# Mutating an antibody Fv against a response regulator receiver protein

The target is a response regulator receiver protein from Methylobacteriaceae.

Target sequence: MPDVALSGRRLLIVEDDYFWAHELLRGSQRVGAMVLGPVGSIRAAVTMLDLNLAVDGAILDIDLRGQQAYAVADRLIERQVPFLFVTGYDAGAIPGSYAAVPRFEKPVTVETVLEAMSALLPAA

Starting Fv, with heavy and light chains each numbered sequentially: VH: QVQLVQSGAEVKKPGASVKVSCKASGYTFTHYDINWVRQAPRQGLEWMGMIKPKSGEARYAQKFKDRVTMTRDTSTSTVYMELSSLRSEDTAVYYCARDPDDDDDDFDNDYWGQGTLVTVSS VL: DIVMTQTPLSLSVTPGQPASISCRSSESVNIYGLFHSLYWYLHKPGQPPQLLIYLASDRVSGVPDRFSGSGSGTDFTLKISRVEAEDVGVYYCMQENLSSPTFGGGTKVEIK

The two are predicted to dock like this:
Amino acid sequence: MPDVALSGRRLLIVEDDYFWAHELLRGSQRVGAMVLGPVGSIRAAVTMLDLNLAVDGAILDIDLRGQQAYAVADRLIERQVPFLFVTGYDAGAIPGSYAAVPRFEKPVTVETVLEAMSALLPAA
Amino acid sequence: QVQLVQSGAEVKKPGASVKVSCKASGYTFTHYDINWVRQAPRQGLEWMGMIKPKSGEARYAQKFKDRVTMTRDTSTSTVYMELSSLRSEDTAVYYCARDPDDDDDDFDNDYWGQGTLVTVSS
Amino acid sequence: DIVMTQTPLSLSVTPGQPASISCRSSESVNIYGLFHSLYWYLHKPGQPPQLLIYLASDRVSGVPDRFSGSGSGTDFTLKISRVEAEDVGVYYCMQENLSSPTFGGGTKVEIK
């Protein structure tokens, strides 16, 4: 349907699972989005965000190499970048400060995630 | 203080198995993945795989996937690496390692165990 | 797996002189043209490996500024502007692009 809504958008993908990260990468590219990443660590994601790159939206796993990625989430909030969480069963409860952030539990389709991302972004 | 303390040196014959333990302390065990890296004599470092202590899920380097098993015991905050069908070229020092903390702009070093020498000889 | 090739295998350096270590990857370790998933470790005798440089050029906190990393694509360099006695050890490059991390073969740095 409105795949055009993501065309030309810059999406940061933060995910430490090789196959899922590449599924997201391929799906994003199919709808014309430009992908920053994928990156699999908090330090890589934070470093990328601190370079003041243009980022329109982000897809963020909560668990990155066992660590909770809330430092990345805080950077995204600080920069007013819309984002969503996609996470595994073992992520646990998300702190209340992120209650407004959409969350999906794996398994989830790339199409579902990209539709949600499209809904988060302002119209072009 | 983050510490990773490994089990002691072992001598094994070809065809045997070895199980190295790595006991974690000073942090929340389930919040950090553990990697296993080895160094054979006169060779470089070699990544073997990793385990997520929270779920028990492990991922292995292709070279080792048919011979290595990584497990954990959350009650003792310990991870294990078992390598089977040992060969003389498996003689190495085996390390467990944990990523640095992610909570500031200062990236610290990662944390490594002291290493466990495994000698495989006839 | 991405093969990491280091040169030289060893360096013998007069204290105070520079050292340069090369690392080449069999595939690009570039992340979106901006970052390189490349790391430098130092393994000193009797100590665990230490991370010196992350993302090709960024120093870990506390690492002296005489250490610098550079390069892009498949071709990377670690430089030590003035080698000191505490710099003795084996230096490894390592790539980490979401698949299996791989290390270079190591470069031993010694004092003459």

All structures and binding outcomes here are computer predictions, not measurements.

## Round 1: heavy D102I and light E96Y

True or false: compared with the starting design, heavy D102I with light E96Y changes predicted binding very little.

Result: False; predicted binding deteriorates sharply. In the starting design, heavy D102 in CDR-H3 rests against target I42 and Q67, with a backbone hydrogen bond to the latter. Light E96 in CDR-L3 forms salt bridges with target R43 and R65.

The variant cannot be placed reliably on the target. Removing acids near arginines is a plausible cause, but this round cannot separate the mutations. The starting design remains the parent, the best design so far on which each round builds.

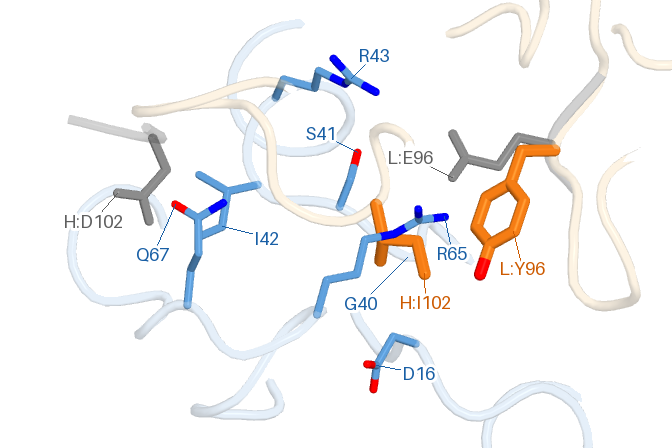
Heavy D102I and light E96Y are overlaid on the parent's pose near target I42, R43, R65 and Q67, with old side chains gray, new ones orange and target residues blue. In every panel, a dashed line is a polar contact in that particular model; a bond that most other predictions lack is treated as absent in the text.

## Round 2: light Y54K

Is the light Y54K variant predicted to bind more tightly than the parent?

Result: No, it is predicted to bind less tightly. Light Y54 is a framework residue with no consistent target contact, and the variant has no dependable pose, so contacts do not explain the loss. An added positive charge may be unwelcome near target R43. The parent stays.

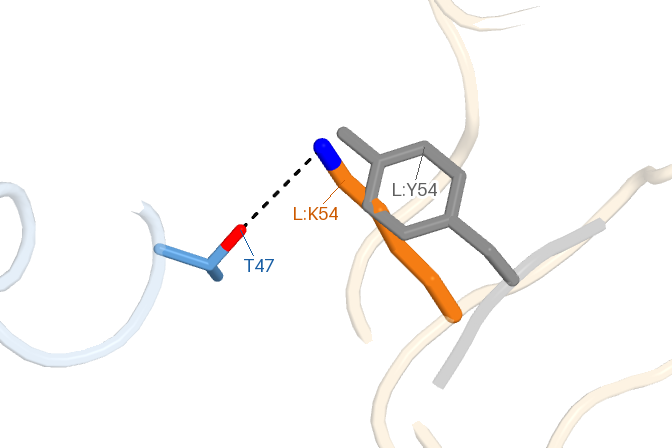
Light Y54K is shown with target T47.

## Round 3: light Y32F and light F35P

Explain what light Y32F and light F35P together do to predicted binding.

Result: They leave predicted binding about the same. In CDR-L1, light Y32 hydrogen-bonds to target R10 and lies against target M34 and L36. Phenylalanine lacks the hydroxyl, loses that bond and sits against target V35 and L36. Proline at light 35 keeps the ring's contacts with target T47 and M48 but trades target L51 for A44.

Elsewhere, light Y54 and L55 gain contact with target R43, while light I31 loses target V39. These gains and losses may offset one another. Neither mutation is kept.

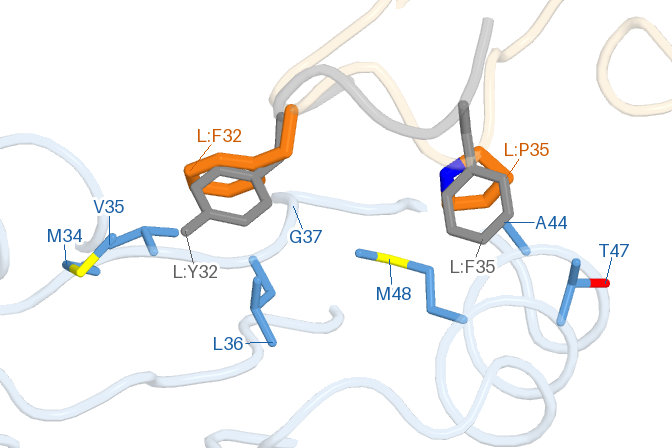
Light Y32F and F35P appear with target M34, V35, L36, A44, T47 and M48.

## Round 4: light E96W

True or false: light E96W makes little difference to predicted binding.

Result: False; modelled binding weakens. Tryptophan cannot replace the glutamate's salt bridges to target R43 and R65, and no trustworthy pose emerges. Both aromatic replacements at light 96 occur in poorer variants, suggesting that this site prefers negative charge to a bulky ring. The parent is unchanged.

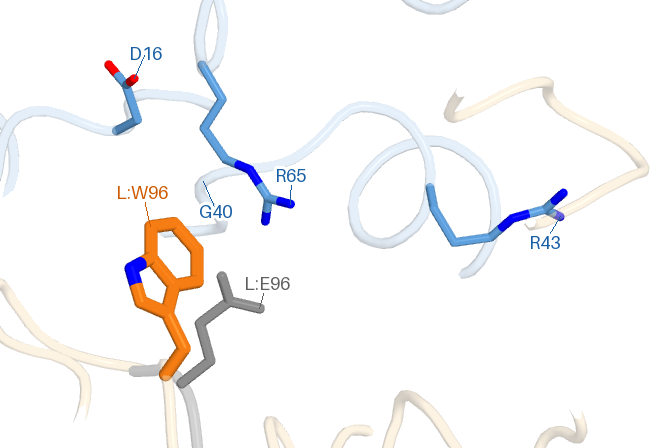
Light E96W is shown among target D16, G40, R43 and R65.

## Round 5: heavy D102I

Does heavy D102I alone give tighter predicted binding than the parent has?

Result: No, predicted binding is far weaker. This mutation is thus damaging even without light E96Y. Isoleucine might seem a good partner for target I42, but it removes a negative charge near target R43 and adds a branched side chain that may disturb the backbone hydrogen bond to target Q67. The variant's placement is too uncertain to confirm either idea, and it is dropped.

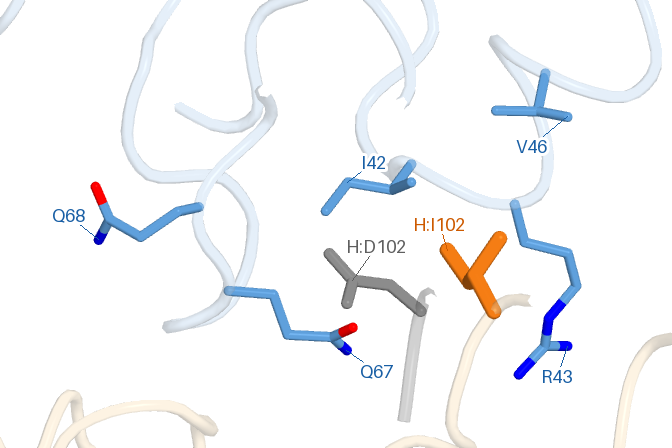
Heavy D102I is shown with target I42, R43, V46, Q67 and Q68.

## Round 6: heavy K52Q and heavy D105N

Explain how heavy K52Q with heavy D105N affects predicted binding.

Result: The pair severely impairs predicted binding. In the parent, heavy K52 in CDR-H2 forms salt bridges with target D16 and D63, and heavy D105 in CDR-H3 pairs with target R75. Neutral amides can hydrogen-bond but cannot supply that charge attraction, which may be why the variant finds no convincing pose. Neither mutation can be blamed individually, and both are discarded.

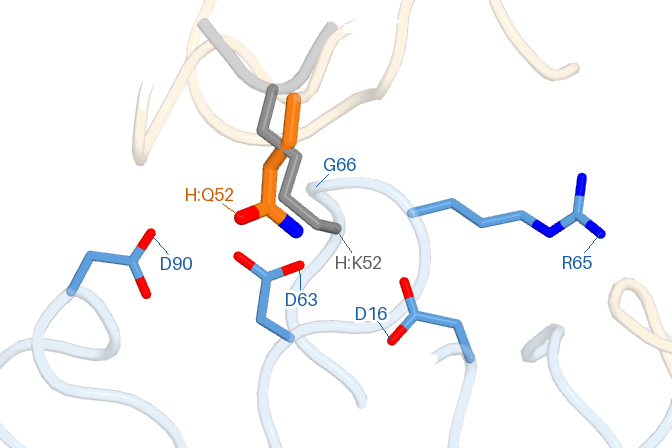
Heavy K52Q is overlaid on the parent's pose near target D16, D63, R65 and D90.

## Round 7: heavy H31Q and light I31L

True or false: heavy H31Q with light I31L changes predicted binding very little.

Result: True; predicted binding is about level with the parent's. Heavy 31 in CDR-H1 keeps its hydrogen bond to target Q67, which joins backbone to backbone and so can survive a side-chain swap. Light I31 fits against target G37 and V39, whereas leucine only grazes target G37 and P38.

Light Y32 shifts from target L36 to P38, and light Y54 gains contact with target R43, perhaps compensating for the looser fit. The starting design is still the parent.

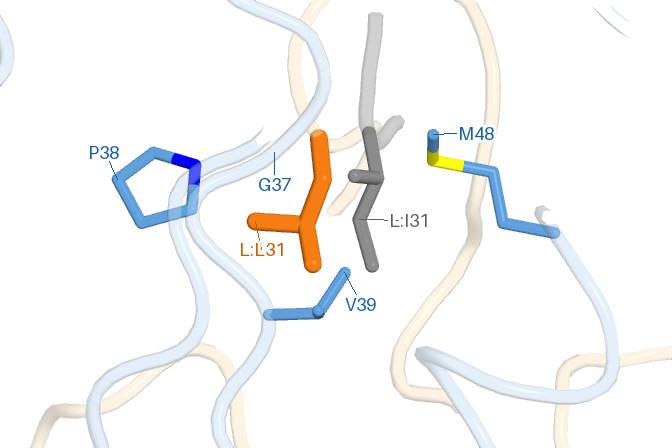
Light I31L is shown beside target G37, P38, V39 and M48.

## Round 8: heavy D33W and heavy D99G

Is the variant with heavy D33W and heavy D99G expected to bind more tightly than the parent?

Result: No, it is expected to bind far less tightly. Heavy D33 in CDR-H1 lies close to the like charges of target D16 and D63, but it also leans on target R65 and hydrogen-bonds to the backbone of target R65 and G66. Heavy D99 in CDR-H3 forms a salt bridge with the same arginine.

The variant has no reliable pose. Any relief from repulsion is probably outweighed by tryptophan's bulk, the missing salt bridge or both. The parent stays.

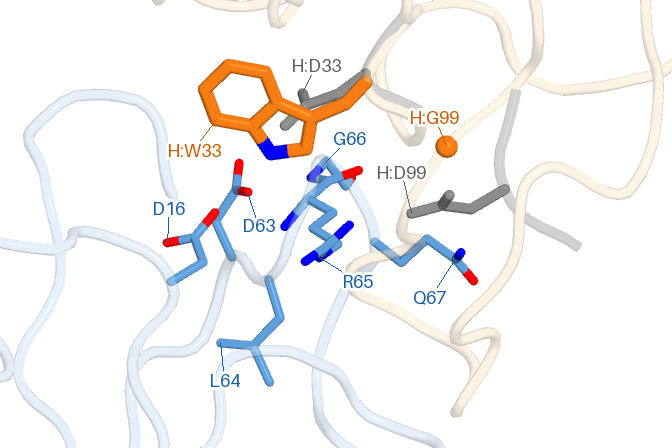
Heavy D33W and D99G are overlaid on the parent's pose near target D16, D63, R65 and G66.

## Round 9: light Y32N

Explain what light Y32N does to predicted binding.

Result: It enhances predicted binding. The tyrosine's hydrogen bond to target R10 and its contact with target M34 disappear. Asparagine stays against target L36 and hydrogen-bonds to the backbone of target V35 and G37, where a strand runs into a loop.

A short amide seems well suited to these main-chain groups, which the phenylalanine of round 3 cannot hydrogen-bond with its ring. This variant becomes the parent.

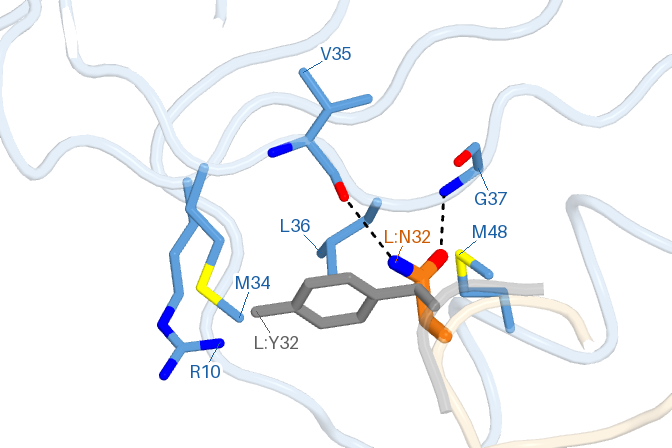
Light Y32N is shown with target R10, M34, V35, L36 and G37.

## Round 10: heavy D99E

True or false: compared with the new parent, heavy D99E changes predicted binding very little.

Result: False; computed binding deteriorates greatly. Glutamate preserves the charge that pairs heavy D99 with target R65, yet the variant cannot be positioned with confidence. The extra methylene may push the carboxylate out of place, implying that reach matters here as well as charge. Aspartate stays.

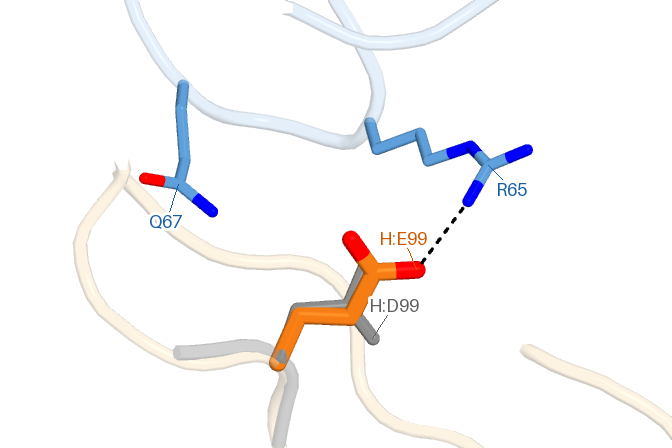
Heavy D99E is shown with target R65 and Q67.

## Round 11: light I31V

Is the light I31V variant predicted to bind more tightly than the parent?

Result: No, it is predicted to bind about as tightly. In this parent, light I31 touches target V39, while the smaller valine touches target M48 instead. Exchanging hydrophobic partners appears to be an even trade. The mutation is not carried forward.

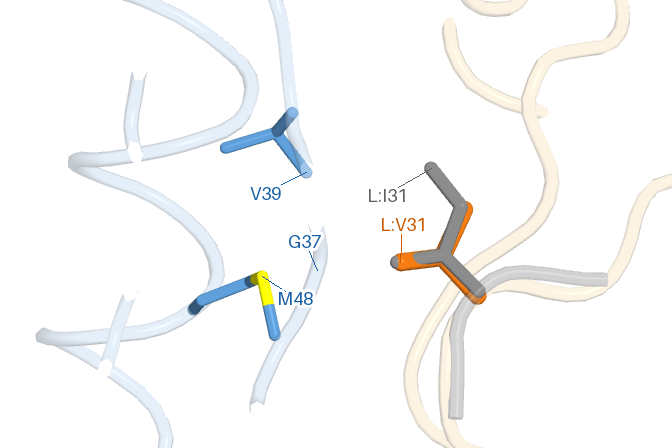
Light I31V appears beside target G37, V39 and M48.

## Round 12: heavy H31N

Explain the effect of heavy H31N on predicted binding.

Result: It impairs predicted binding. The backbone hydrogen bond to target Q67 is lost, and asparagine only brushes target R65, G66 and Q67. Farther away, heavy D102 and D105 lose their salt bridges to target R43 and R75 respectively, and light L34 leaves target L51. Such scattered losses suggest a shift in how the whole Fv sits. Histidine is retained.

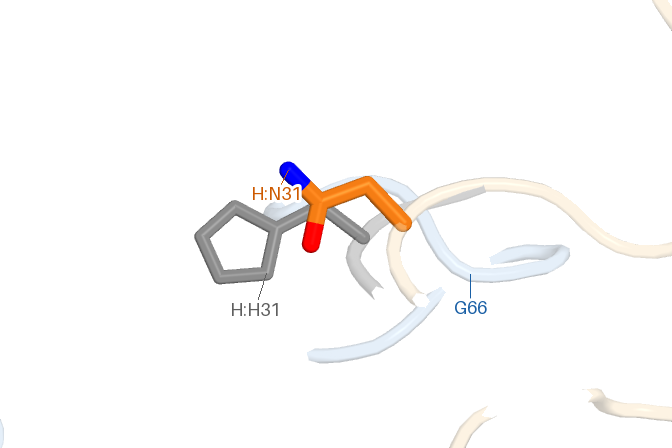
Heavy H31N is shown with target G66.

## Round 13: heavy H31Q

Does heavy H31Q tighten predicted binding relative to the parent?

Result: No, predicted binding is much weaker. Glutamine merely skims target G66 and Q67, the backbone hydrogen bond is gone, and light L34 again loses target L51.

In round 7 the same mutation keeps that bond and is tolerated, but there it accompanies light L31 and Y32. Its effect apparently depends on the rest of the binder. The parent stands.

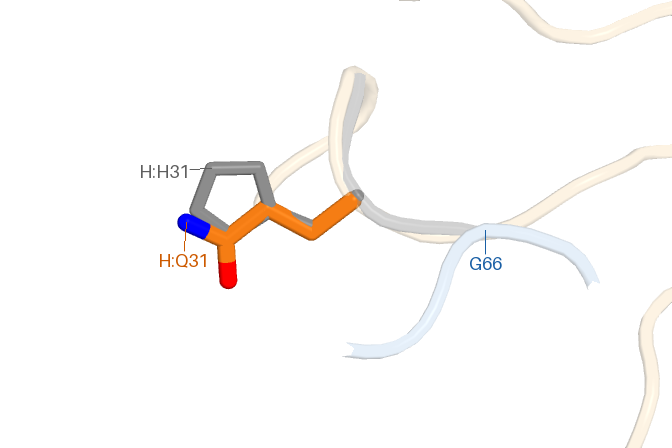
Heavy H31Q is shown with target G66.

## Round 14: heavy Y32F and light F35V

True or false: heavy Y32F with light F35V has little effect on predicted binding.

Result: False; predicted binding improves greatly. Heavy 32 in CDR-H1 rests on target Q67 with or without its hydroxyl. Light F35 spreads over target V39, A44, T47, M48 and L51, whereas valine touches only T47 and M48 on the target helix. Light I31 gains contact with target G37 and M48, and heavy D104 gains a backbone hydrogen bond to target R43.

The smaller side chain may let neighboring loops settle closer, although the proline variant in round 3 brings no gain, so size alone is unlikely to be the explanation. Neither mutation is tested alone, and the credit belongs to the pair. Both enter the parent.

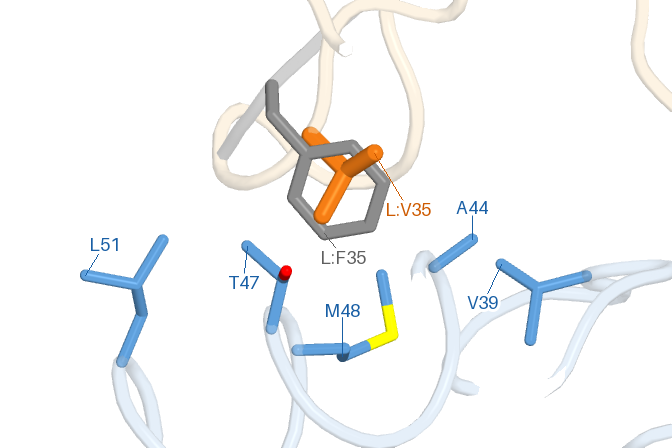
Light F35V is shown with target V39, A44, T47, M48 and L51.

## Round 15: heavy S55G

Explain what heavy S55G does to predicted binding.

Result: It leaves predicted binding essentially unchanged. Heavy S55 in CDR-H2 has only a glancing contact with target D90, and glycine makes no lasting contact. Heavy D101 gains a backbone hydrogen bond to target R43 without evident benefit. The serine seems to contribute little, and the mutation is not kept.

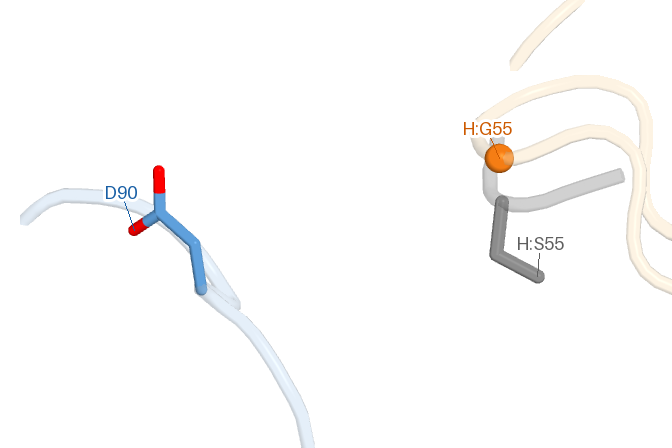
Heavy S55G is shown with target D90.

## The final design

The best design comes from round 14 and carries light Y32N, light F35V and heavy Y32F. It is predicted to bind far better than the starting design, with a confidently modelled interface.

Final sequence: VH: QVQLVQSGAEVKKPGASVKVSCKASGYTFTHFDINWVRQAPRQGLEWMGMIKPKSGEARYAQKFKDRVTMTRDTSTSTVYMELSSLRSEDTAVYYCARDPDDDDDDFDNDYWGQGTLVTVSS VL: DIVMTQTPLSLSVTPGQPASISCRSSESVNINGLVHSLYWYLHKPGQPPQLLIYLASDRVSGVPDRFSGSGSGTDFTLKISRVEAEDVGVYYCMQENLSSPTFGGGTKVEIK

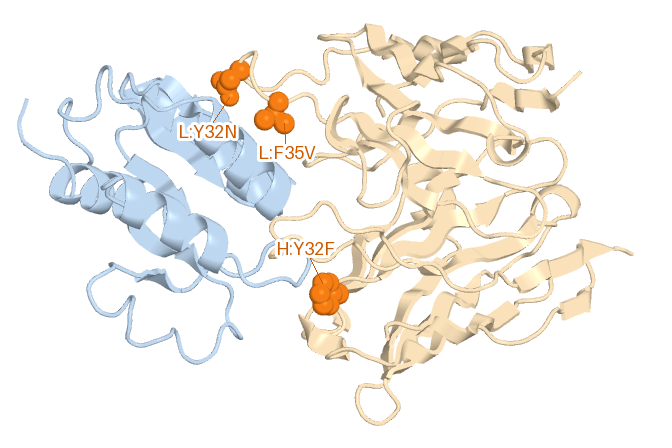
The whole final complex is shown with the target pale blue, the binder pale orange and the side chains that differ from the start as orange spheres.

## What this target wants from a binder

The predictions favor matched charges around the target's loops. Heavy D99 and light E96 pair with target R65, and heavy K52 pairs with target D16 and D63. Heavy D102 links target Q67 with R43 on the nearby helix.

They also favor hydrogen bonds to the target's backbone: heavy H31 and D33 along target R65 to Q67, and a short amide at light 32 for target V35 and G37. Hydrophobic side chains at light 31, 34 and 35 cover the patch around target V39, T47, M48 and L51. Valine at light 35 does best of those tried, in combination with phenylalanine at heavy 32 against target Q67. Light 31 and heavy 55 tolerate modest changes.

The predictions argue against replacing the interface's charged residues with neutral or bulky ones, lengthening heavy D99, or placing lysine at light 54. Histidine is the safer choice at heavy 31, where both amide replacements weaken predicted binding once light N32 is present.